Antibody Fv design against a Clostridium sardiniense BRCT domain

The target was a BRCT domain-containing protein from Clostridium sardiniense, possibly just one domain of it. The site spanned helices and nearby loops, including both ends of the chain.

Target sequence: MENNICKNIFDGKVIVFTGTMRESISKMREIAVNYGAKTPKAVSTRTNLVVVGKNPGKKLTKARELRIDVISEDEFWEKLSL

Starting Fv, heavy and light variable domains: VH: EVQLQESGPSLVKPSQTLSLTCSVTGDSITLGFWSWIRKFPGNKLEYMGYIFLPTIISYHPSLKSRISITRDTSKNQYYLQLNSVTTEDTATYYCASQRWSVWGAGTTVTVSS VL: DIVLTQSPATLSVTPGDSVSLSCRASQSVGKSLHWYQQKSHESPRLLIKYATKSLSGIPSRFSGSGSGTDFTLSINSVETEDFGMYFCQQRETKVFTFGGGTKLEIK

All structures, and every verdict on whether binding rose, fell or held, came from computation rather than measurement. Residues are numbered sequentially along each chain, not by an antibody scheme. Binder residues are marked heavy or light, and unmarked ones are the target's.

At the start, heavy CDR-H1 and CDR-H2 lay against Ile31, Asn34 and Tyr35, while the light chain met Arg22, Glu23, Lys54, Asp74 and Glu78. Both chains reached the terminal Leu82. Each trial modified the running best, initially this design, and was compared with it.

Trial 1 combined heavy Y50H and W100Q, which were predicted to tighten the binder's hold. Heavy Tyr50 in CDR-H2 had hydrogen-bonded to Glu23, whereas histidine made no stable contact. Neither tryptophan nor glutamine at heavy 100 in CDR-H3 engaged the target consistently, and light Tyr50 lost its bond to the Leu82 backbone. The contacts did not explain the gain. Both mutations were carried forward.

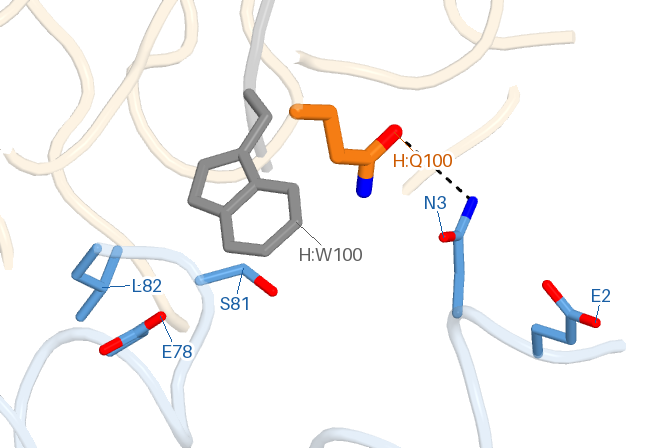
Heavy W100Q near Asn3, Ser81 and Leu82, with the old side chain gray, the new one orange and target residues blue. Dashes in these pictures mark polar contacts in a single prediction; the description keeps to bonds found in a majority of the models.

For heavy D27N with L31V in CDR-H1, trial 2, predicted binding was far lower. Heavy Asp27 had only grazed Asn3, and asparagine rested against Ile5. Heavy Leu31 had spanned Lys7, Asn34 and Tyr35, but the shorter valine reached only Tyr35. Hydrogen bonds appeared at heavy Thr30 and Gln98, while light-chain contacts with Asp74 and Leu82 dropped away. Lost reach may have mattered, though so might the lost charge. The pair was discarded.

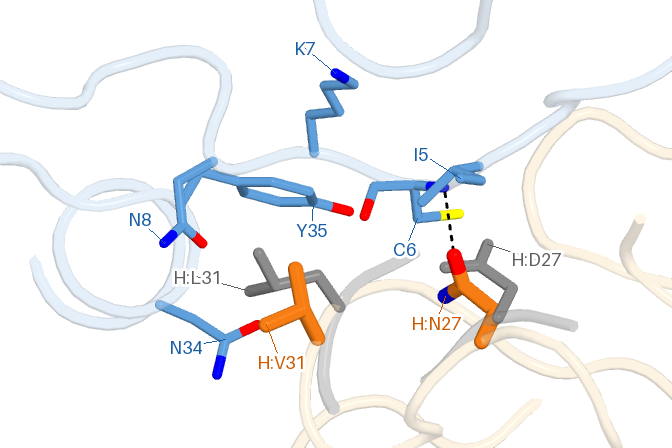
Heavy D27N and L31V near Ile5, Lys7, Asn34 and Tyr35, with the earlier binder laid onto the variant's pose.

When trial 3 applied heavy G32R and F33I, computed binding went down. Heavy Gly32 had just brushed Tyr35 and Leu82, and arginine extended to Asn3 and Ile5. Heavy Phe33 had covered Trp77 and Leu82, of which isoleucine kept only Leu82. Losing the ring, or adding bulk at a glycine, could have been responsible. Neither mutation was kept.

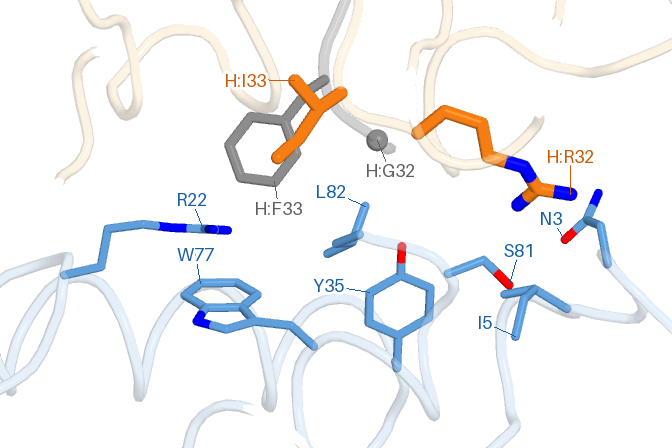
Heavy G32R and F33I with Asn3, Ile5, Trp77 and Leu82.

With heavy L31F and Q100G present in trial 4, the modelled hold loosened. Phenylalanine met Lys7, Asn34 and Tyr35 just as heavy Leu31 had, and heavy 100 had no lasting contact either way. The contacts offered no explanation, although glycine may have made CDR-H3 more flexible. The running best stood.

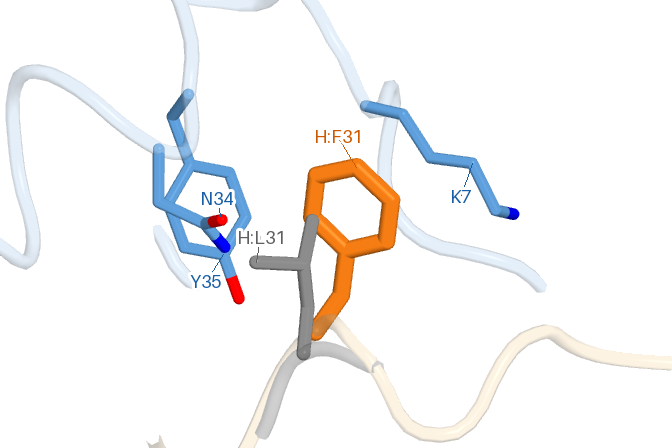
Heavy L31F beside Lys7, Asn34 and Tyr35.

For heavy L31I with F33Y, trial 5, predicted binding was about steady. Isoleucine kept Lys7 and Tyr35 but let go of Asn34, which took a hydrogen bond from the heavy Thr30 backbone. Heavy Tyr33 stayed on Leu82 and traded contact with Trp77 for a hydrogen bond to Arg22. Gains and losses may have cancelled, and the pair was not adopted.

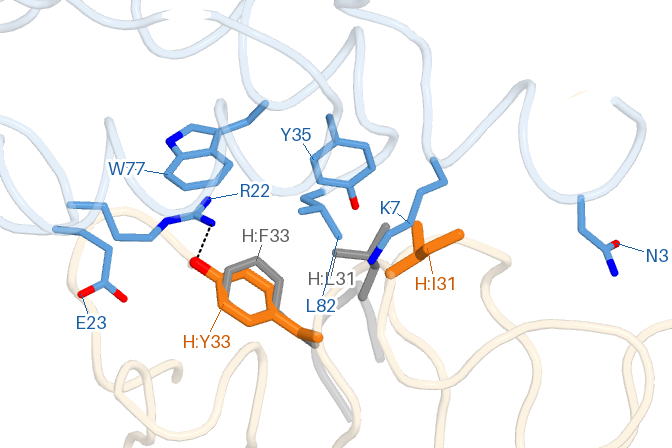
Heavy L31I and F33Y with Lys7, Arg22, Tyr35, Trp77 and Leu82.

When heavy L31F and G32W were applied in trial 6, binding was expected to go down. Phenylalanine again preserved the partners of heavy Leu31. Tryptophan, replacing a barely engaged glycine, pressed against Ile5, Tyr35 and Leu82 and formed a backbone hydrogen bond to Tyr35, while heavy Leu53 lost Asn34. Despite the added contact, the large rings may have crowded the loop. Both were dropped.

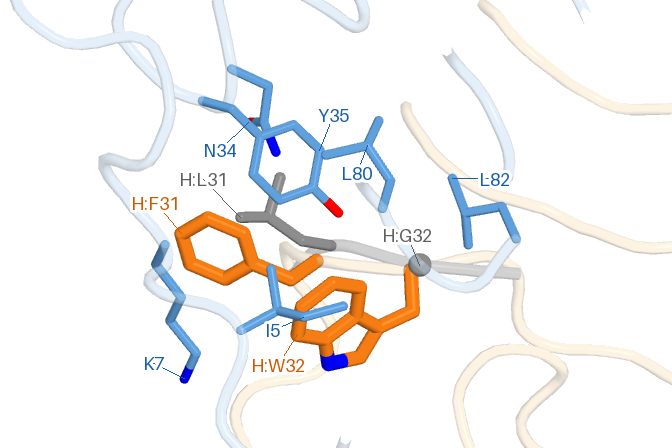
Heavy L31F and G32W among Ile5, Lys7, Asn34, Tyr35 and Leu82.

Trial 7 introduced heavy F52W and I56V in CDR-H2, and the predicted hold loosened sharply. Heavy Phe52 had sat against Ile31, Tyr35 and Leu82, and heavy Ile56 against Lys27 and Ile31. The variant could not be placed reliably, so its contacts were unknown. Enlarging one hydrophobic side chain while trimming the other may have spoiled the fit around Ile31. The running best was unchanged.

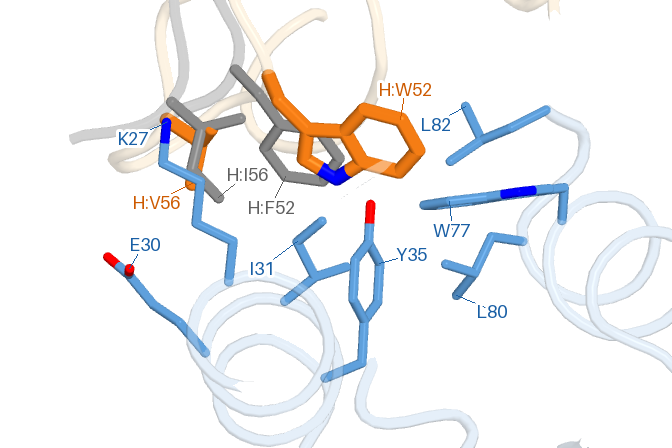
Heavy F52W and I56V near Lys27, Ile31, Tyr35 and Leu82.

For heavy R99Q in CDR-H3, trial 8, computed binding was higher. Arginine had lain along Ser81 and Leu82, whereas glutamine lay between Ile5 and Ser81. The hydrogen bond to the Leu82 backbone passed from light Arg91 to light Tyr50. A shorter, neutral side chain probably suited this partly hydrophobic spot better than a long, charged one. The mutation joined the running best.

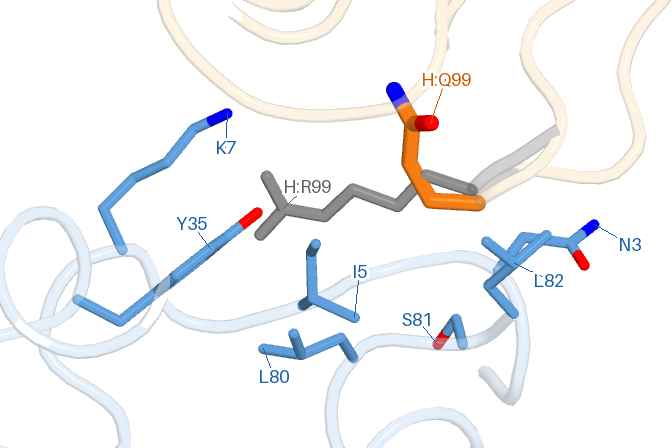
Heavy R99Q near Ile5, Tyr35, Ser81 and Leu82.

When trial 9 applied heavy F33Y and L53N, predicted binding went up. Tyrosine again exchanged Trp77 for a hydrogen bond to Arg22 while retaining Leu82. Heavy Leu53 in CDR-H2 had leaned on Glu30 and Asn34, and asparagine instead hydrogen-bonded to Glu30, a natural partner for an amide. Heavy Gly32 and Gln99 gained contact with Tyr35, and heavy Phe52 with Asn34, though light Tyr50 lost its Leu82 bond. Pairing polar groups with charged residues plausibly helped, but neither mutation was tested alone. Both were kept.

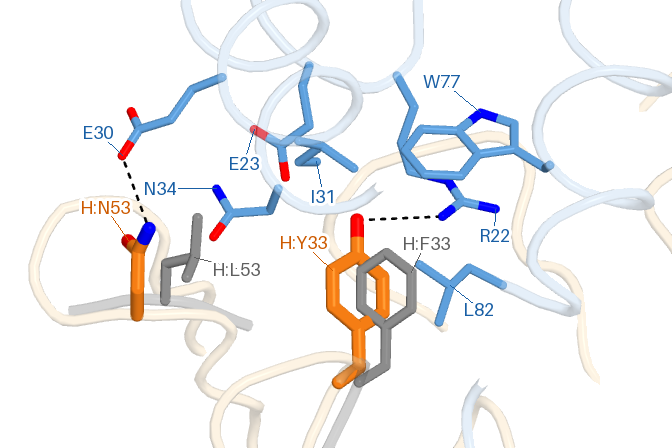
Heavy F33Y and L53N with Arg22, Glu30, Asn34, Trp77 and Leu82.

With heavy Q100F present in trial 10, the hold was predicted to become much looser. In the running best, heavy Gln100 now touched Asn3 and Ile5 and hydrogen-bonded to the Asn3 backbone. Phenylalanine, whose side chain cannot make that bond, found no stable partner, and heavy Gln99 lost Tyr35. The amide seemed to support this stretch of CDR-H3, and glutamine was retained.

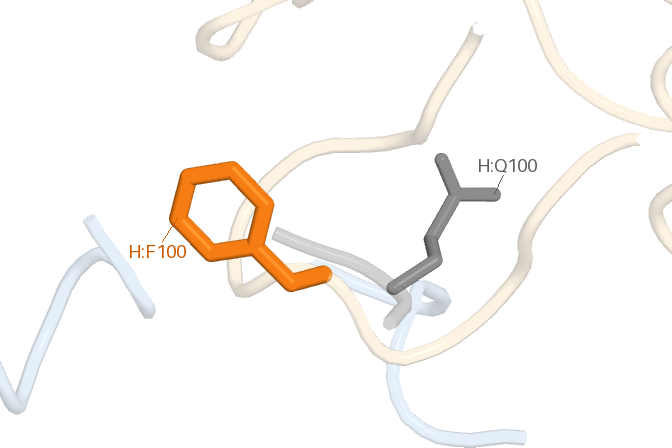
Heavy Q100F, with the earlier binder laid onto the variant's pose and no target residue near enough to draw.

For heavy F52G, trial 11, modelled binding was far lower. The ring had covered Ile31, Asn34 and Tyr35, and without it no dependable pose emerged. As the sole mutation, it suggested that this ring was an anchor on the helix, though glycine could also have loosened the loop. Phenylalanine stayed.

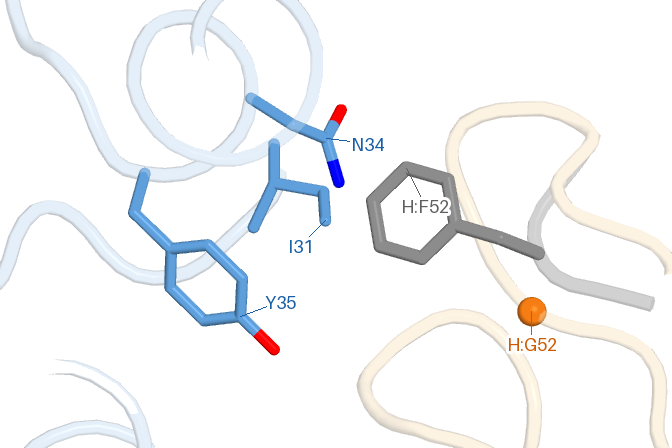
Heavy F52G facing Ile31, Asn34 and Tyr35.

When heavy I56R and light K53R were applied in trial 12, predicted binding fell steeply. Heavy Ile56 had nestled against Lys27, Glu30 and Ile31, and light Lys53 in CDR-L2 had formed a salt bridge with Glu78. The variant's placement was too uncertain to give contacts. The light mutation preserved charge, while the heavy one put a positive group near Lys27, making it the likelier but unproven cause. Neither was kept.

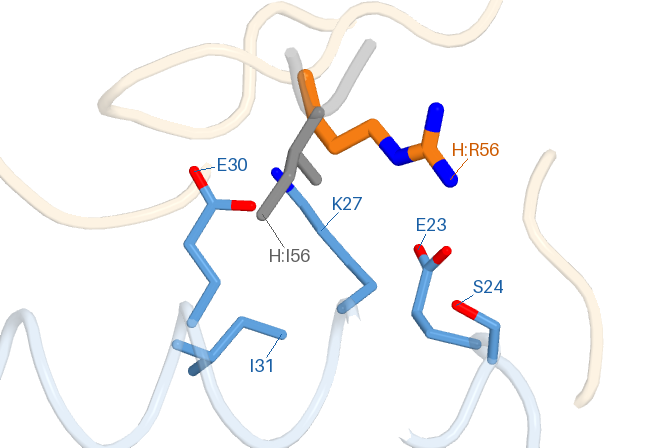
Heavy I56R near Lys27, Glu30 and Ile31.

With light K94Y present in CDR-L3 for trial 13, the computed hold weakened greatly. Lysine had rested on Glu23, close to the similarly charged Lys27. Tyrosine removed that potential repulsion, yet the complex could no longer be modelled with confidence. A flexible, positive side chain beside Glu23 may have been worth more than the repulsion cost. Lysine remained.

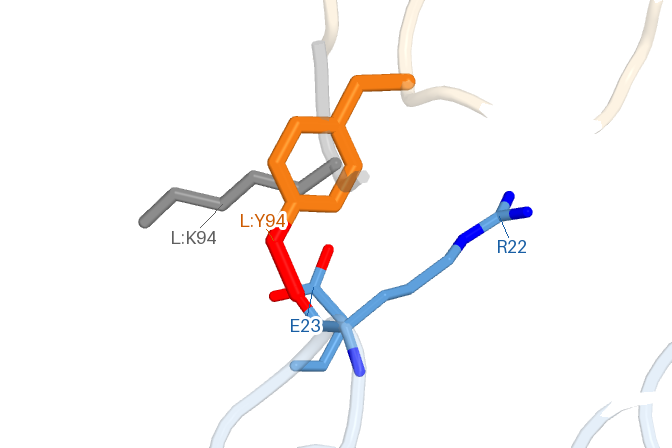
Light K94Y beside Arg22 and Glu23.

For heavy Q100E with light K49Y, trial 14, predicted binding was much lower. Glutamate lost the hold of heavy Gln100 on Asn3 and Ile5, and heavy Gln99 no longer rested on Tyr35. In the framework, light Lys49 had skimmed Ser81, whereas tyrosine touched Met1 and bonded to its backbone. Glutamate has glutamine's shape but no amide donor, which might explain the loss, although the light mutation could have contributed. Both were set aside.

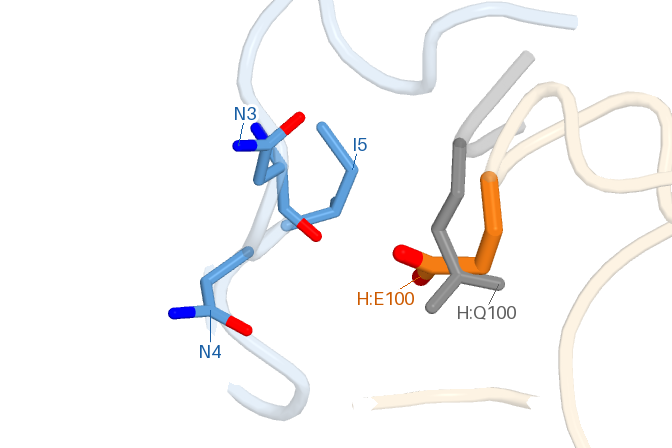
Heavy Q100E near Asn3, Asn4 and Ile5.

When heavy Y33P was applied in trial 15, expected binding dropped sharply. Tyrosine had linked Arg22 and Leu82. Proline only brushed Tyr35, Leu80 and Ser81, and the binder took a different pose. Removing the ring and hydroxyl while constraining the backbone probably undid the fit of CDR-H1. Tyrosine was retained.

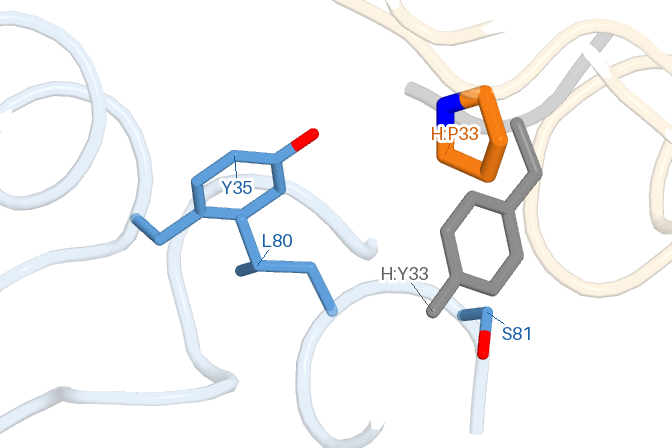
Heavy Y33P near Tyr35, Leu80 and Ser81, with the earlier binder laid onto the variant's pose.

With heavy Q98K and light E92Q present in trial 16, the predicted hold loosened. Heavy 98 made only glancing contact in either form. Light Glu92 in CDR-L3 had formed a salt bridge with Lys54 while sitting near the acidic Asp74, and glutamine merely grazed Arg22 and Lys54. Heavy Gln99 also lost Ile5 and Tyr35. Those losses apparently outweighed the relieved repulsion and a new salt bridge from light Lys49 to Glu78. The pair was not adopted.

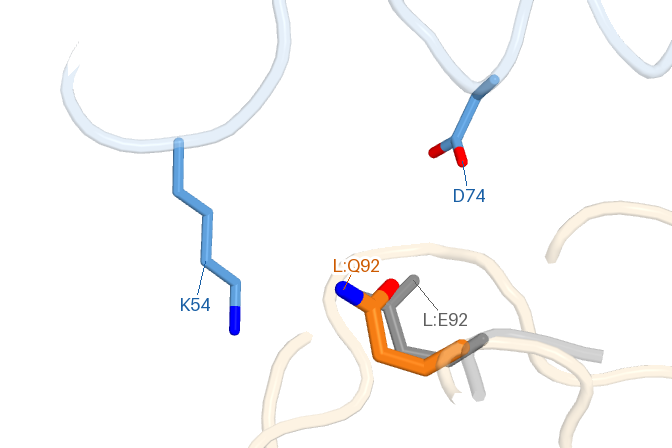
Light E92Q beside Lys54 and Asp74.

For light K31Q with Y50N, trial 17, computed binding was far lower. Light Lys31 in CDR-L1 had scarcely reached Asp74, while light Tyr50 in CDR-L2 had lain across Asp74, Trp77 and Glu78. No trustworthy pose was obtained. Losing the broad ring seemed the likelier cause, though a positive charge near an acidic surface went too. Both were discarded.

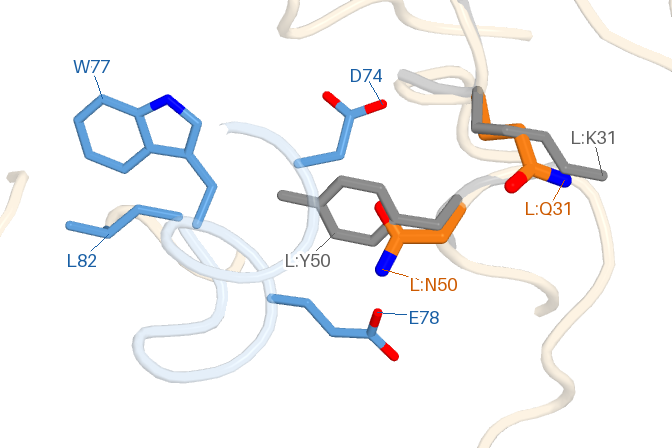
Light K31Q and Y50N near Asp74, Trp77 and Glu78, with the variant laid onto the earlier design's pose.

The overall best was the trial 9 design, carrying heavy F33Y, Y50H, L53N, R99Q and W100Q. It was predicted to bind far better than the start, with a confidently modelled interface.

Final Fv: VH: EVQLQESGPSLVKPSQTLSLTCSVTGDSITLGYWSWIRKFPGNKLEYMGHIFNPTIISYHPSLKSRISITRDTSKNQYYLQLNSVTTEDTATYYCASQQQSVWGAGTTVTVSS VL: DIVLTQSPATLSVTPGDSVSLSCRASQSVGKSLHWYQQKSHESPRLLIKYATKSLSGIPSRFSGSGSGTDFTLSINSVETEDFGMYFCQQRETKVFTFGGGTKLEIK

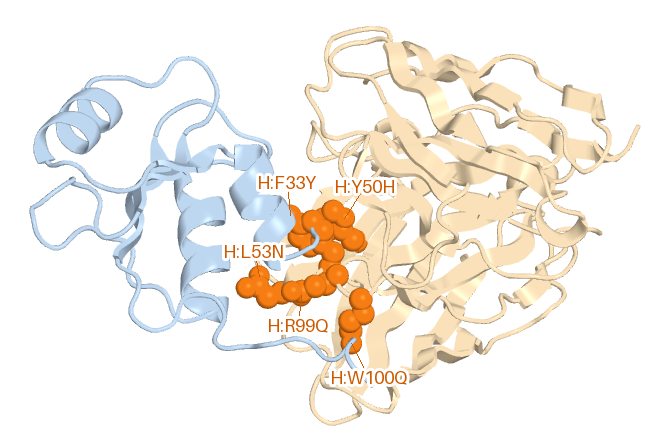
The final complex, with the target pale blue, the binder pale orange and side chains differing from the start as orange spheres.

Overall, the predictions favored a closely fitted hydrophobic center with polar partners around it. On the helix bearing Ile31, Asn34 and Tyr35, they favored phenylalanine at heavy 52, flanked by heavy Leu31 and Ile56, with heavy Asn53 and Thr55 bonding to Glu30. Heavy Tyr33 bridged Leu82 and Arg22. Near the target's termini, neutral amides were preferred, with heavy Gln99 reaching Ile5, Tyr35 and Leu80, and heavy Gln100 the Asn3 backbone. On the light chain, the favored design kept the Tyr50 ring over Trp77, Lys53 paired with Glu78, Glu92 with Lys54, and Lys94 beside Glu23.

The clearest changes to avoid, each predicted to be very costly alone, were glycine at heavy 52, proline at heavy 33, phenylalanine at heavy 100 and tyrosine at light 94. Paired mutations gave weaker evidence against bulk at heavy 31 and 32, replacing heavy Ile56, and shrinking light Tyr50. Neither adding contacts nor removing a nearby like charge was enough to ensure better predicted binding.